Interviewer: The target is a carrier domain-containing protein from Actinomycetes: MVSGPTELEHVLTRLEILLNDVWDQRPAGAATSATAPLVSLGVDSLTLALLLDKVGREFHIDWTADTPPGAASSLRSIADLVLRRDGGGATAAEA

The starting binder is an antibody Fv, numbered sequentially along each chain: VH: QVQLKQSGPGLVQPSQSLSITCTVSGFSLTNLFDHWVRQSPGKGLEWLGVILGGGRTAYNTPFTSRLSINKDNSKSQVFFKMNSLQSNDTAIYYCARSGEFFSFASAYWGQGTLVTVSA VL: DILLTQSPVILSVSPGERVSFSCRASQSISDYLHWYQQRTNGSPRLLIKYADELESGIPSRFSGSGSGTDFTLSINSVESEDIADYYCQQVNRFPFTFGAGTKLELK

Predicted starting complex, target first:
Amino acid sequence: MVSGPTELEHVLTRLEILLNDVWDQRPAGAATSATAPLVSLGVDSLTLALLLDKVGREFHIDWTADTPPGAASSLRSIADLVLRRDGGGATAAEA
Amino acid sequence: QVQLKQSGPGLVQPSQSLSITCTVSGFSLTNLFDHWVRQSPGKGLEWLGVILGGGRTAYNTPFTSRLSINKDNSKSQVFFKMNSLQSNDTAIYYCARSGEFFSFASAYWGQGTLVTVSA
Amino acid sequence: DILLTQSPVILSVSPGERVSFSCRASQSISDYLHWYQQRTNGSPRLLIKYADELESGIPSRFSGSGSGTDFTLSINSVESEDIADYYCQQVNRFPFTFGAGTKLELK
């Protein structure tokens, strides 16, 4: 059945909600691009750490596995990790 | 066996700086979060700040102008420095470390350093 | 800042009794609430994480529940080694904050 685009859209929607919950200093009028690096959108490492704590809890991700550098650099790269579930954890270096 | 061992002075003169070193042993993971917390009769437990695996820091608002947290992963050490101490900074100062990646639950605690700021 | 209100200030119980500690947050913190024990002259010790997850090595007589703003720590049969102060901490957003604590003592 159709699971790719619809599942990805659902995960991206959840990630945006979680990010908005933790992002106190969001620049006015900032658009959320799923593929842009979160740093370039103004998300600092502290906000990212809070986001990844919440993502790991909601999607049951074990962040202790080795993950390629930059794997959690954008909402899209985080969504890809969520959809793989068994692939591995994000590195603590992204925090 | 995981341990956080703290060093630093116990008696500090007013307006001087406090430096505490937290040495972490028994860990192979360098990307866990390290917190500093103090405890005083007047304020109870007070979160002072955190340093992330990559070295970025967050400080509690009242301390942003005088607190500095740094780390040296090659030595497994976290450094706490606070300037301009006054008598109301008398407290027990703790370092603490998260037990899991991207978690803020402090699973490991140092023994504490009692800091007395003389009047 | 998120205020955590713990009650009561002191709990006096006999060994073997069930006891509950309350922590109430000034706004929703989901389940981002941790519980710590501190014995006299000791450092804080993590008991419960994320409201209801028992930390490894903590006796099963400890449990936690709640989400949102109301949280409970319970000991189903108090032992003498449980005499301590108990603190809740929120980590839902910076700055992280602690409750003022509840002292558990024996009658």

Where do they meet?

Designer: Mostly along a target helix with a hydrophobic stretch (Leu46, Ala49, Leu50, Leu52) and a charged one (Asp53, Lys54, Arg57). The heavy chain covers much of the first and reaches the target's Trp63 and Thr64 in a loop. The light chain meets the charges, along with the target's Asp21 and Asp24. All structures and outcomes here are computed, not measured.

Interviewer: Does heavy-chain Phe102→Ile do anything to binding?

Designer: Not really, it's predicted to be neutral. Isoleucine keeps this CDR-H3 position against the target's Leu52 and Trp63 and adds contact with Asp53, so an aromatic ring seems dispensable here.

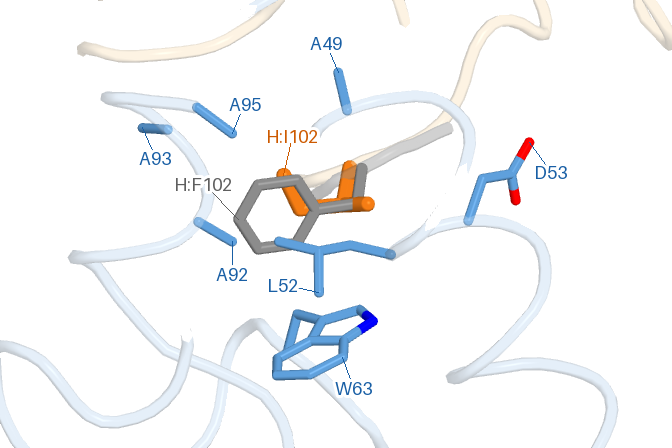
Heavy-chain Phe102→Ile near Leu52, Asp53 and Trp63, with the old side chain gray, the new one orange and target residues blue. Here and below, any dashes link polar atoms that lie close in one sampled model; the text goes by what most predictions agree on, which may be fewer bonds.

Interviewer: How does heavy-chain Phe101→Ser + light-chain Tyr50→Arg compare with the running best, our starting design?

Designer: It probably underperforms. Serine still touches the target's Trp63 and Thr64. In CDR-L2, though, arginine gives up the tyrosine's hydrogen bond to the target's Asp53 and brings a positive charge close to Arg57. Repulsion is plausible, but either mutation could contribute.

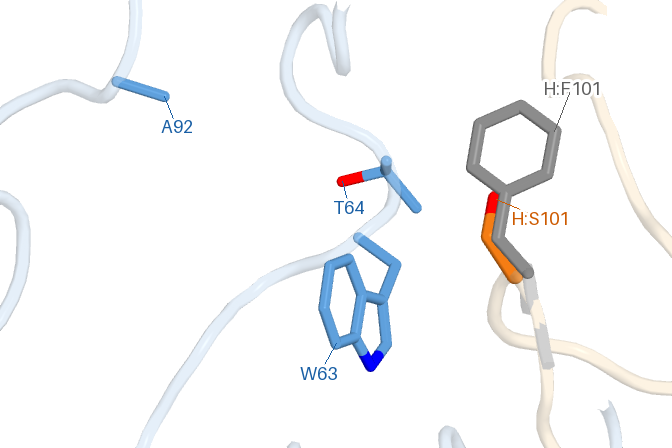
Heavy-chain Phe101→Ser beside the target's Trp63 and Thr64.

Interviewer: Heavy-chain Leu52→Phe: better binder, worse or equivalent?

Designer: Far worse, by prediction. The leucine in CDR-H2 rests against the target's Ser45 and Leu46, and the variant yields no reliable bound structure. Perhaps a rigid ring is too bulky there.

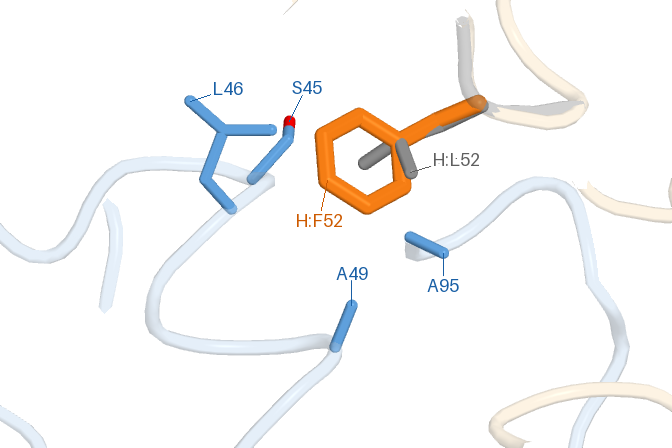
Heavy-chain Leu52→Phe laid onto the earlier pose, near the target's Ser45, Leu46 and Ala49.

Interviewer: Does heavy-chain Phe102→Leu + light-chain Tyr50→Gln strengthen binding?

Designer: No, predicted binding gets weaker. Leucine holds the target's Leu52 and Trp63 and adds Ala49. Glutamine still touches the target's Arg57 but loses both the packing and the hydrogen bond with Asp53. That loss is the likelier cause, though this variant doesn't separate the two mutations.

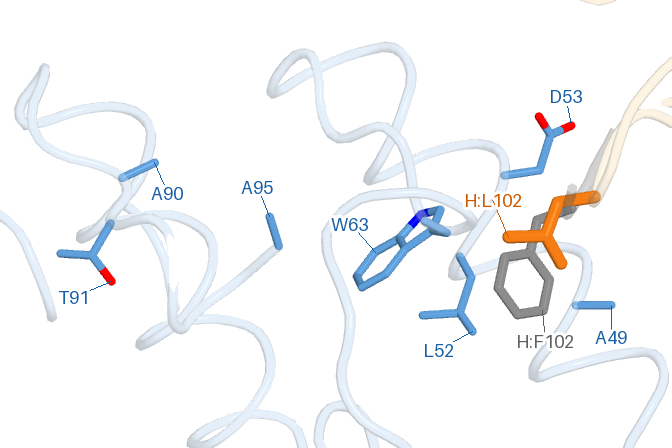
Heavy-chain Phe102→Leu near the target's Ala49, Leu52, Asp53 and Trp63.

Interviewer: If heavy-chain Phe104→Leu were the only difference, would binding remain the same?

Designer: No, it's expected to drop sharply. This CDR-H3 ring covers the target's Ala49 and Leu50, and with leucine the complex can't be modelled with confidence. Alanine's small side chain leaves room on the helix that a broad ring may fill better.

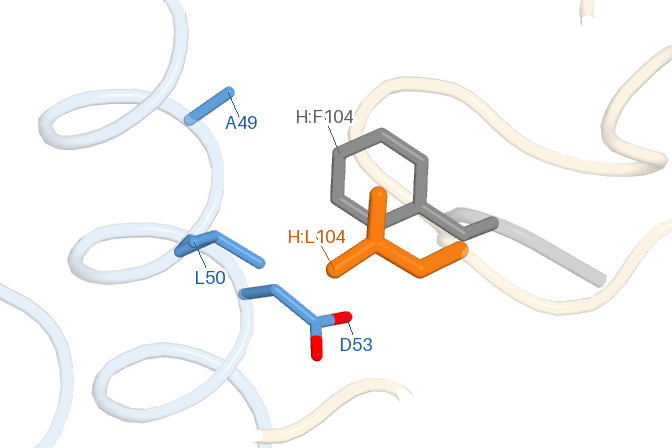
Heavy-chain Phe104→Leu beside the target's Ala49, Leu50 and Asp53.

Interviewer: Does light-chain Tyr32→Gly have any effect?

Designer: Yes, it weakens predicted binding. The tyrosine in CDR-L1 lies against the target's Lys54 and Arg57, whose long side chains pack well with rings. Glycine makes no lasting contact, and light-chain Glu53 also loses its salt bridge to Arg57, suggesting that the ring helps position that arginine.

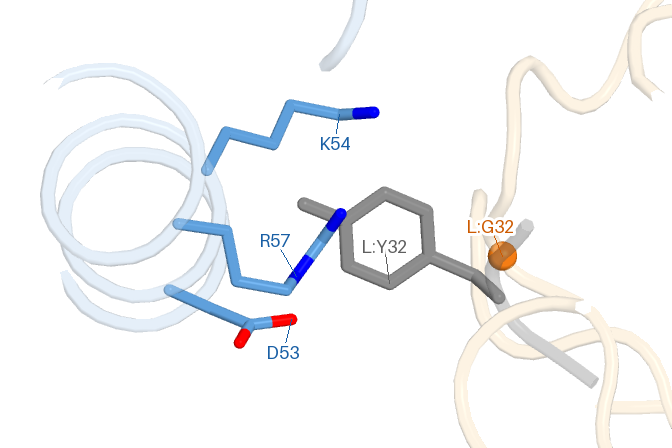
Light-chain Tyr32→Gly near the target's Asp53, Lys54 and Arg57.

Interviewer: How does heavy-chain Phe104→Asn + light-chain Asp31→Tyr compare with the running best?

Designer: It probably falls short. Asparagine hydrogen-bonds to the target's Asp53 and the backbone of Ala49, but no longer covers Leu50. The tyrosine forfeits a salt bridge to the target's Arg57, and the binder shifts. The new contacts apparently don't repay these losses, though the blame can't be divided.

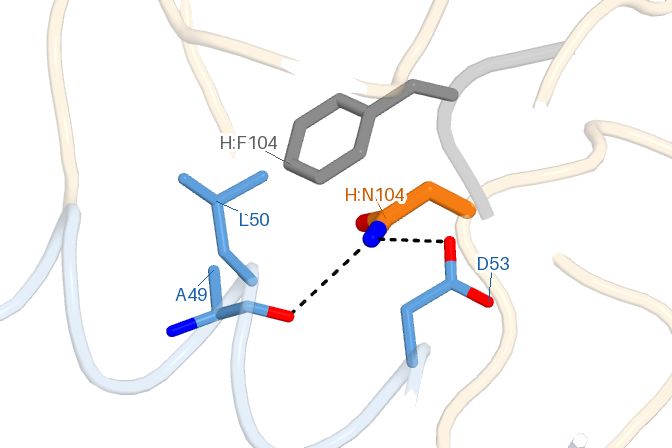
Heavy-chain Phe104→Asn beside the target's Ala49, Leu50 and Asp53.

Interviewer: Heavy-chain Phe102→Ser + Phe104→Leu: better, worse or equivalent?

Designer: Predicted to be much worse. Both rings leave the target's hydrophobic patch, and no dependable binding mode emerges. Phe104→Leu does that alone, so we learn little about the serine.

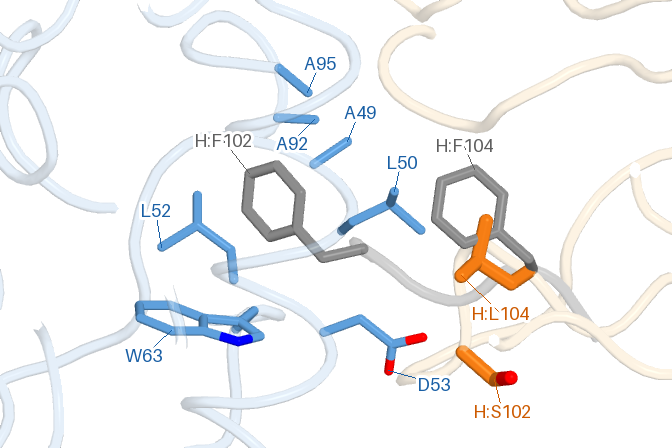
Heavy-chain Phe102→Ser + Phe104→Leu laid onto the earlier pose, near the target's Ala49, Leu50, Leu52 and Trp63.

Interviewer: Does light-chain Tyr50→Lys strengthen binding?

Designer: No, modelled binding weakens, even though lysine forms a salt bridge with the target's Asp53 and a backbone hydrogen bond with Arg57. Like arginine and glutamine before it, it doesn't pack against Asp53. The site seems to prefer a ring that lies across both residues while offering a hydroxyl.

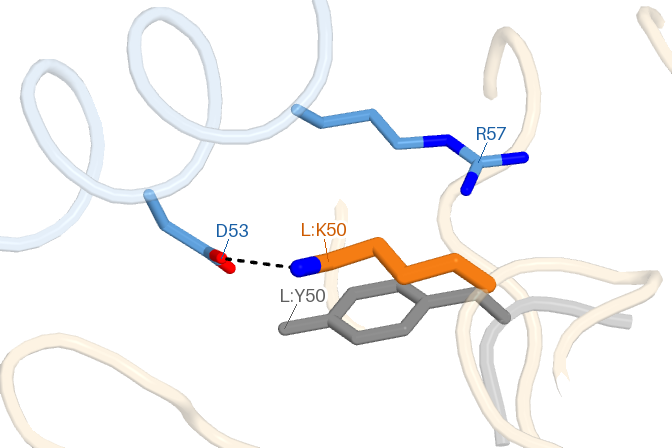
Light-chain Tyr50→Lys beside the target's Asp53 and Arg57.

Interviewer: With only heavy-chain Asn31→Arg, would binding remain the same?

Designer: Yes, it's expected to stay about level. The asparagine in CDR-H1 has no regular partner, whereas arginine reaches the backbone of the target's Ala65 and Thr67. Those hydrogen bonds may barely repay the cost of pinning down a flexible side chain.

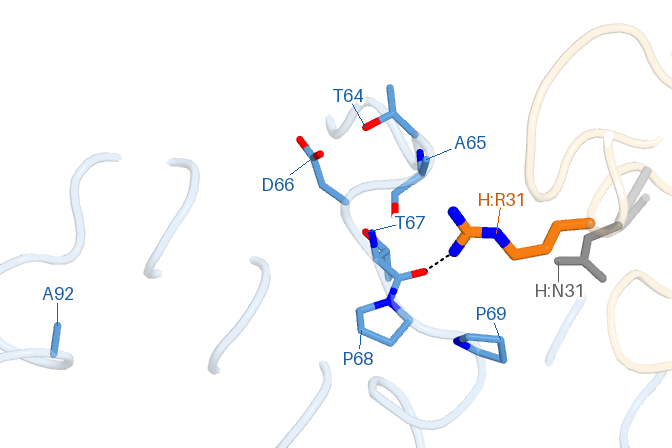
Heavy-chain Asn31→Arg near the target's Thr64, Ala65, Asp66 and Thr67.

Interviewer: Does heavy-chain Gly54→Asp do anything to binding?

Designer: Yes, it's predicted to strengthen it, and this variant becomes the running best. Glycine leaves this CDR-H2 position without steady contact, while aspartate hydrogen-bonds to the target's Ser45. A short acceptor probably suits the serine, adding a link without sacrificing an existing side chain.

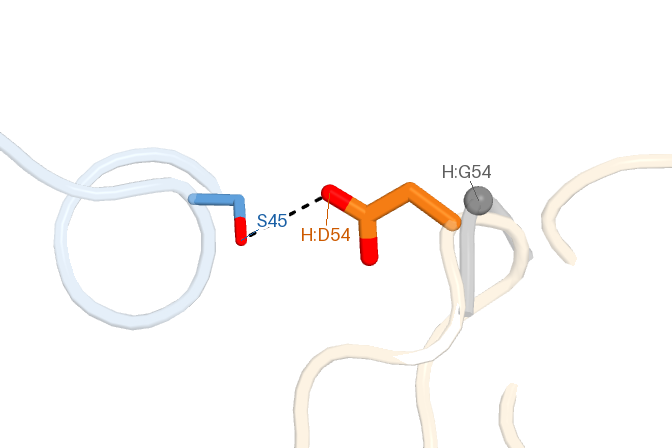
Heavy-chain Gly54→Asp beside the target's Ser45.

Interviewer: How does heavy-chain Phe101→Val compare with that new running best?

Designer: It probably outperforms it, so valine is carried forward with heavy-chain Asp54. It keeps the packing against the target's Trp63 and Thr64 and adds a backbone hydrogen bond with Thr64. The compact side chain may let CDR-H3 settle closer to that loop.

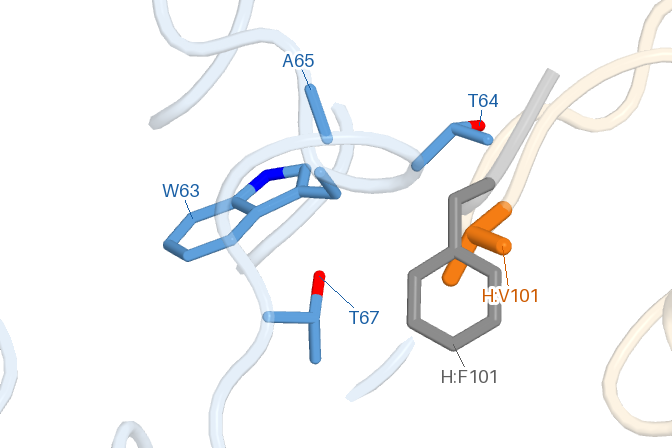
Heavy-chain Phe101→Val near the target's Trp63, Thr64, Ala65 and Thr67.

Interviewer: Heavy-chain Arg56→Lys: better, worse or equivalent?

Designer: Equivalent, as modelled, so arginine stays. In the running best, this CDR-H2 residue forms a salt bridge with the target's Asp44 and touches Leu46. Lysine does both, so either long, positive side chain appears to serve.

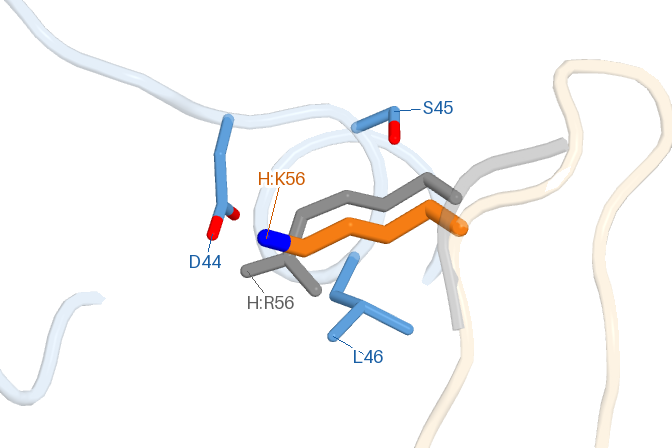
Heavy-chain Arg56→Lys near the target's Asp44, Ser45 and Leu46.

Interviewer: Does light-chain Arg93→Val strengthen binding?

Designer: No, computed binding is weaker. The arginine in CDR-L3 pairs with the target's Asp21, while the short, uncharged valine finds no stable partner. Heavy-chain Arg56 also loses its bridge to the target's Asp44, so the effect may spread across the interface.

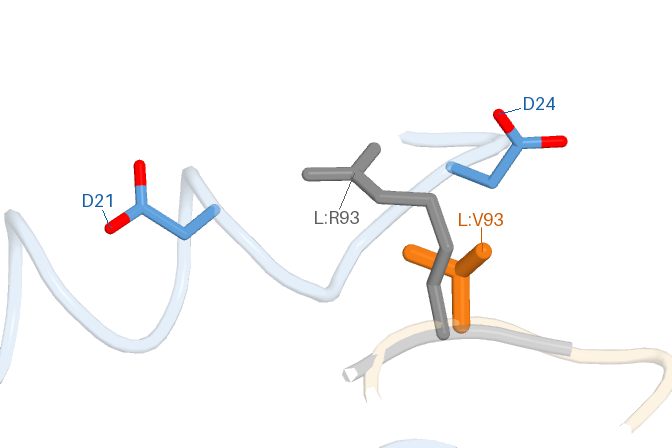
Light-chain Arg93→Val near the target's Asp21 and Asp24.

Interviewer: If heavy-chain Leu29→Tyr were the only change, would binding remain the same?

Designer: Yes, roughly, by prediction. The leucine in CDR-H1 only grazes the target's Thr64, and tyrosine makes fuller contact. Extra packing at this edge seems to matter little, and leucine stays.

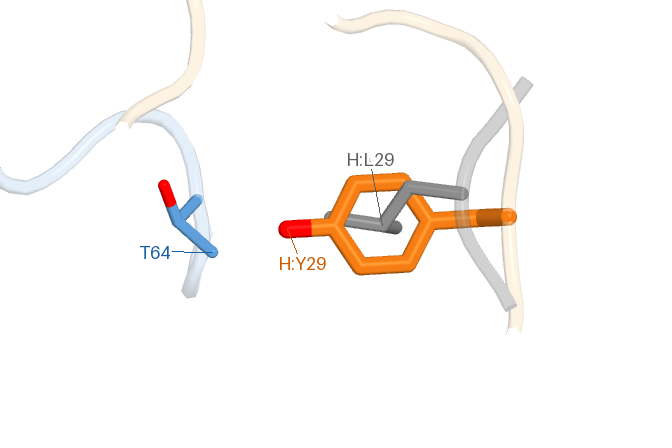
Heavy-chain Leu29→Tyr beside the target's Thr64.

Interviewer: Does heavy-chain Phe102→His + light-chain Phe94→Asp affect binding?

Designer: Not appreciably in the prediction, and neither is kept. Histidine retains the target's Ala49, Leu52 and Trp63 and adds Pro68, while aspartate keeps Leu46 but loses Leu50. Heavy-chain Asp54 and Arg56 lose their polar links as new packing appears nearby. Gains may offset losses, but the contacts don't clearly explain the tie.

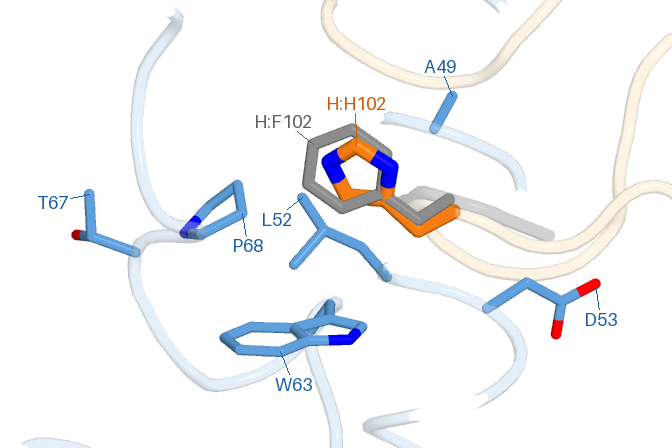
Heavy-chain Phe102→His near the target's Ala49, Leu52, Trp63 and Pro68.

Interviewer: How does heavy-chain Arg56→Lys + light-chain Asp31→Glu compare with the running best?

Designer: It probably outperforms it, and both mutations are kept. Lysine preserves the contacts with the target's Asp44 and Leu46. Glutamate, one carbon longer than aspartate, keeps the salt bridge with the target's Arg57 and now packs against it too. Since the lysine alone is neutral, the gain likely comes from glutamate or from the combination.

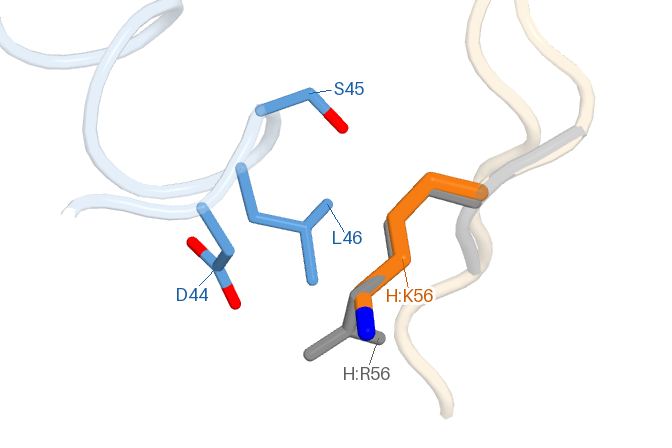
Heavy-chain Arg56→Lys beside the target's Asp44, Ser45 and Leu46.

Interviewer: Which design comes out best overall?

Designer: The one with heavy-chain Gly54→Asp + Arg56→Lys + Phe101→Val + light-chain Asp31→Glu. It has a confidently modelled interface and is predicted to bind far better than the start.

Its sequence is: VH: QVQLKQSGPGLVQPSQSLSITCTVSGFSLTNLFDHWVRQSPGKGLEWLGVILGDGKTAYNTPFTSRLSINKDNSKSQVFFKMNSLQSNDTAIYYCARSGEVFSFASAYWGQGTLVTVSA VL: DILLTQSPVILSVSPGERVSFSCRASQSISEYLHWYQQRTNGSPRLLIKYADELESGIPSRFSGSGSGTDFTLSINSVESEDIADYYCQQVNRFPFTFGAGTKLELK

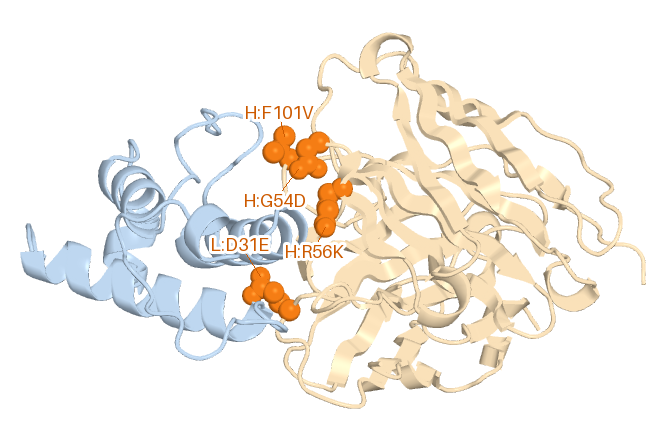
The final complex, with the target pale blue, the binder pale orange and side chains that differ from the start as orange spheres.

Interviewer: What does this target want from a binder?

Designer: The predictions favor a closely fitted hydrophobic core, with heavy-chain Phe104 over the target's Ala49 and Leu50, and heavy-chain Leu52 against Ser45 and Leu46. Heavy-chain position 102 is more forgiving, taking phenylalanine or isoleucine, and position 101 prefers compact valine beside the target's Trp63 and Thr64.

Around the target's Asp53, Lys54 and Arg57, they favor light-chain Tyr32 and Tyr50 with an acid at light-chain position 31, glutamate in the best design. Elsewhere they favor heavy-chain Asp54 for the target's Ser45, a positive side chain at heavy-chain position 56 for Asp44, and light-chain Arg93 for Asp21 and Asp24.

They argue against enlarging heavy-chain Leu52, shrinking heavy-chain Phe104, replacing either light-chain tyrosine or removing the charge of light-chain Arg93. Extra contacts from heavy-chain positions 29 and 31 bring no clear predicted gain, and new polar bonds look most useful where they leave the existing packing intact.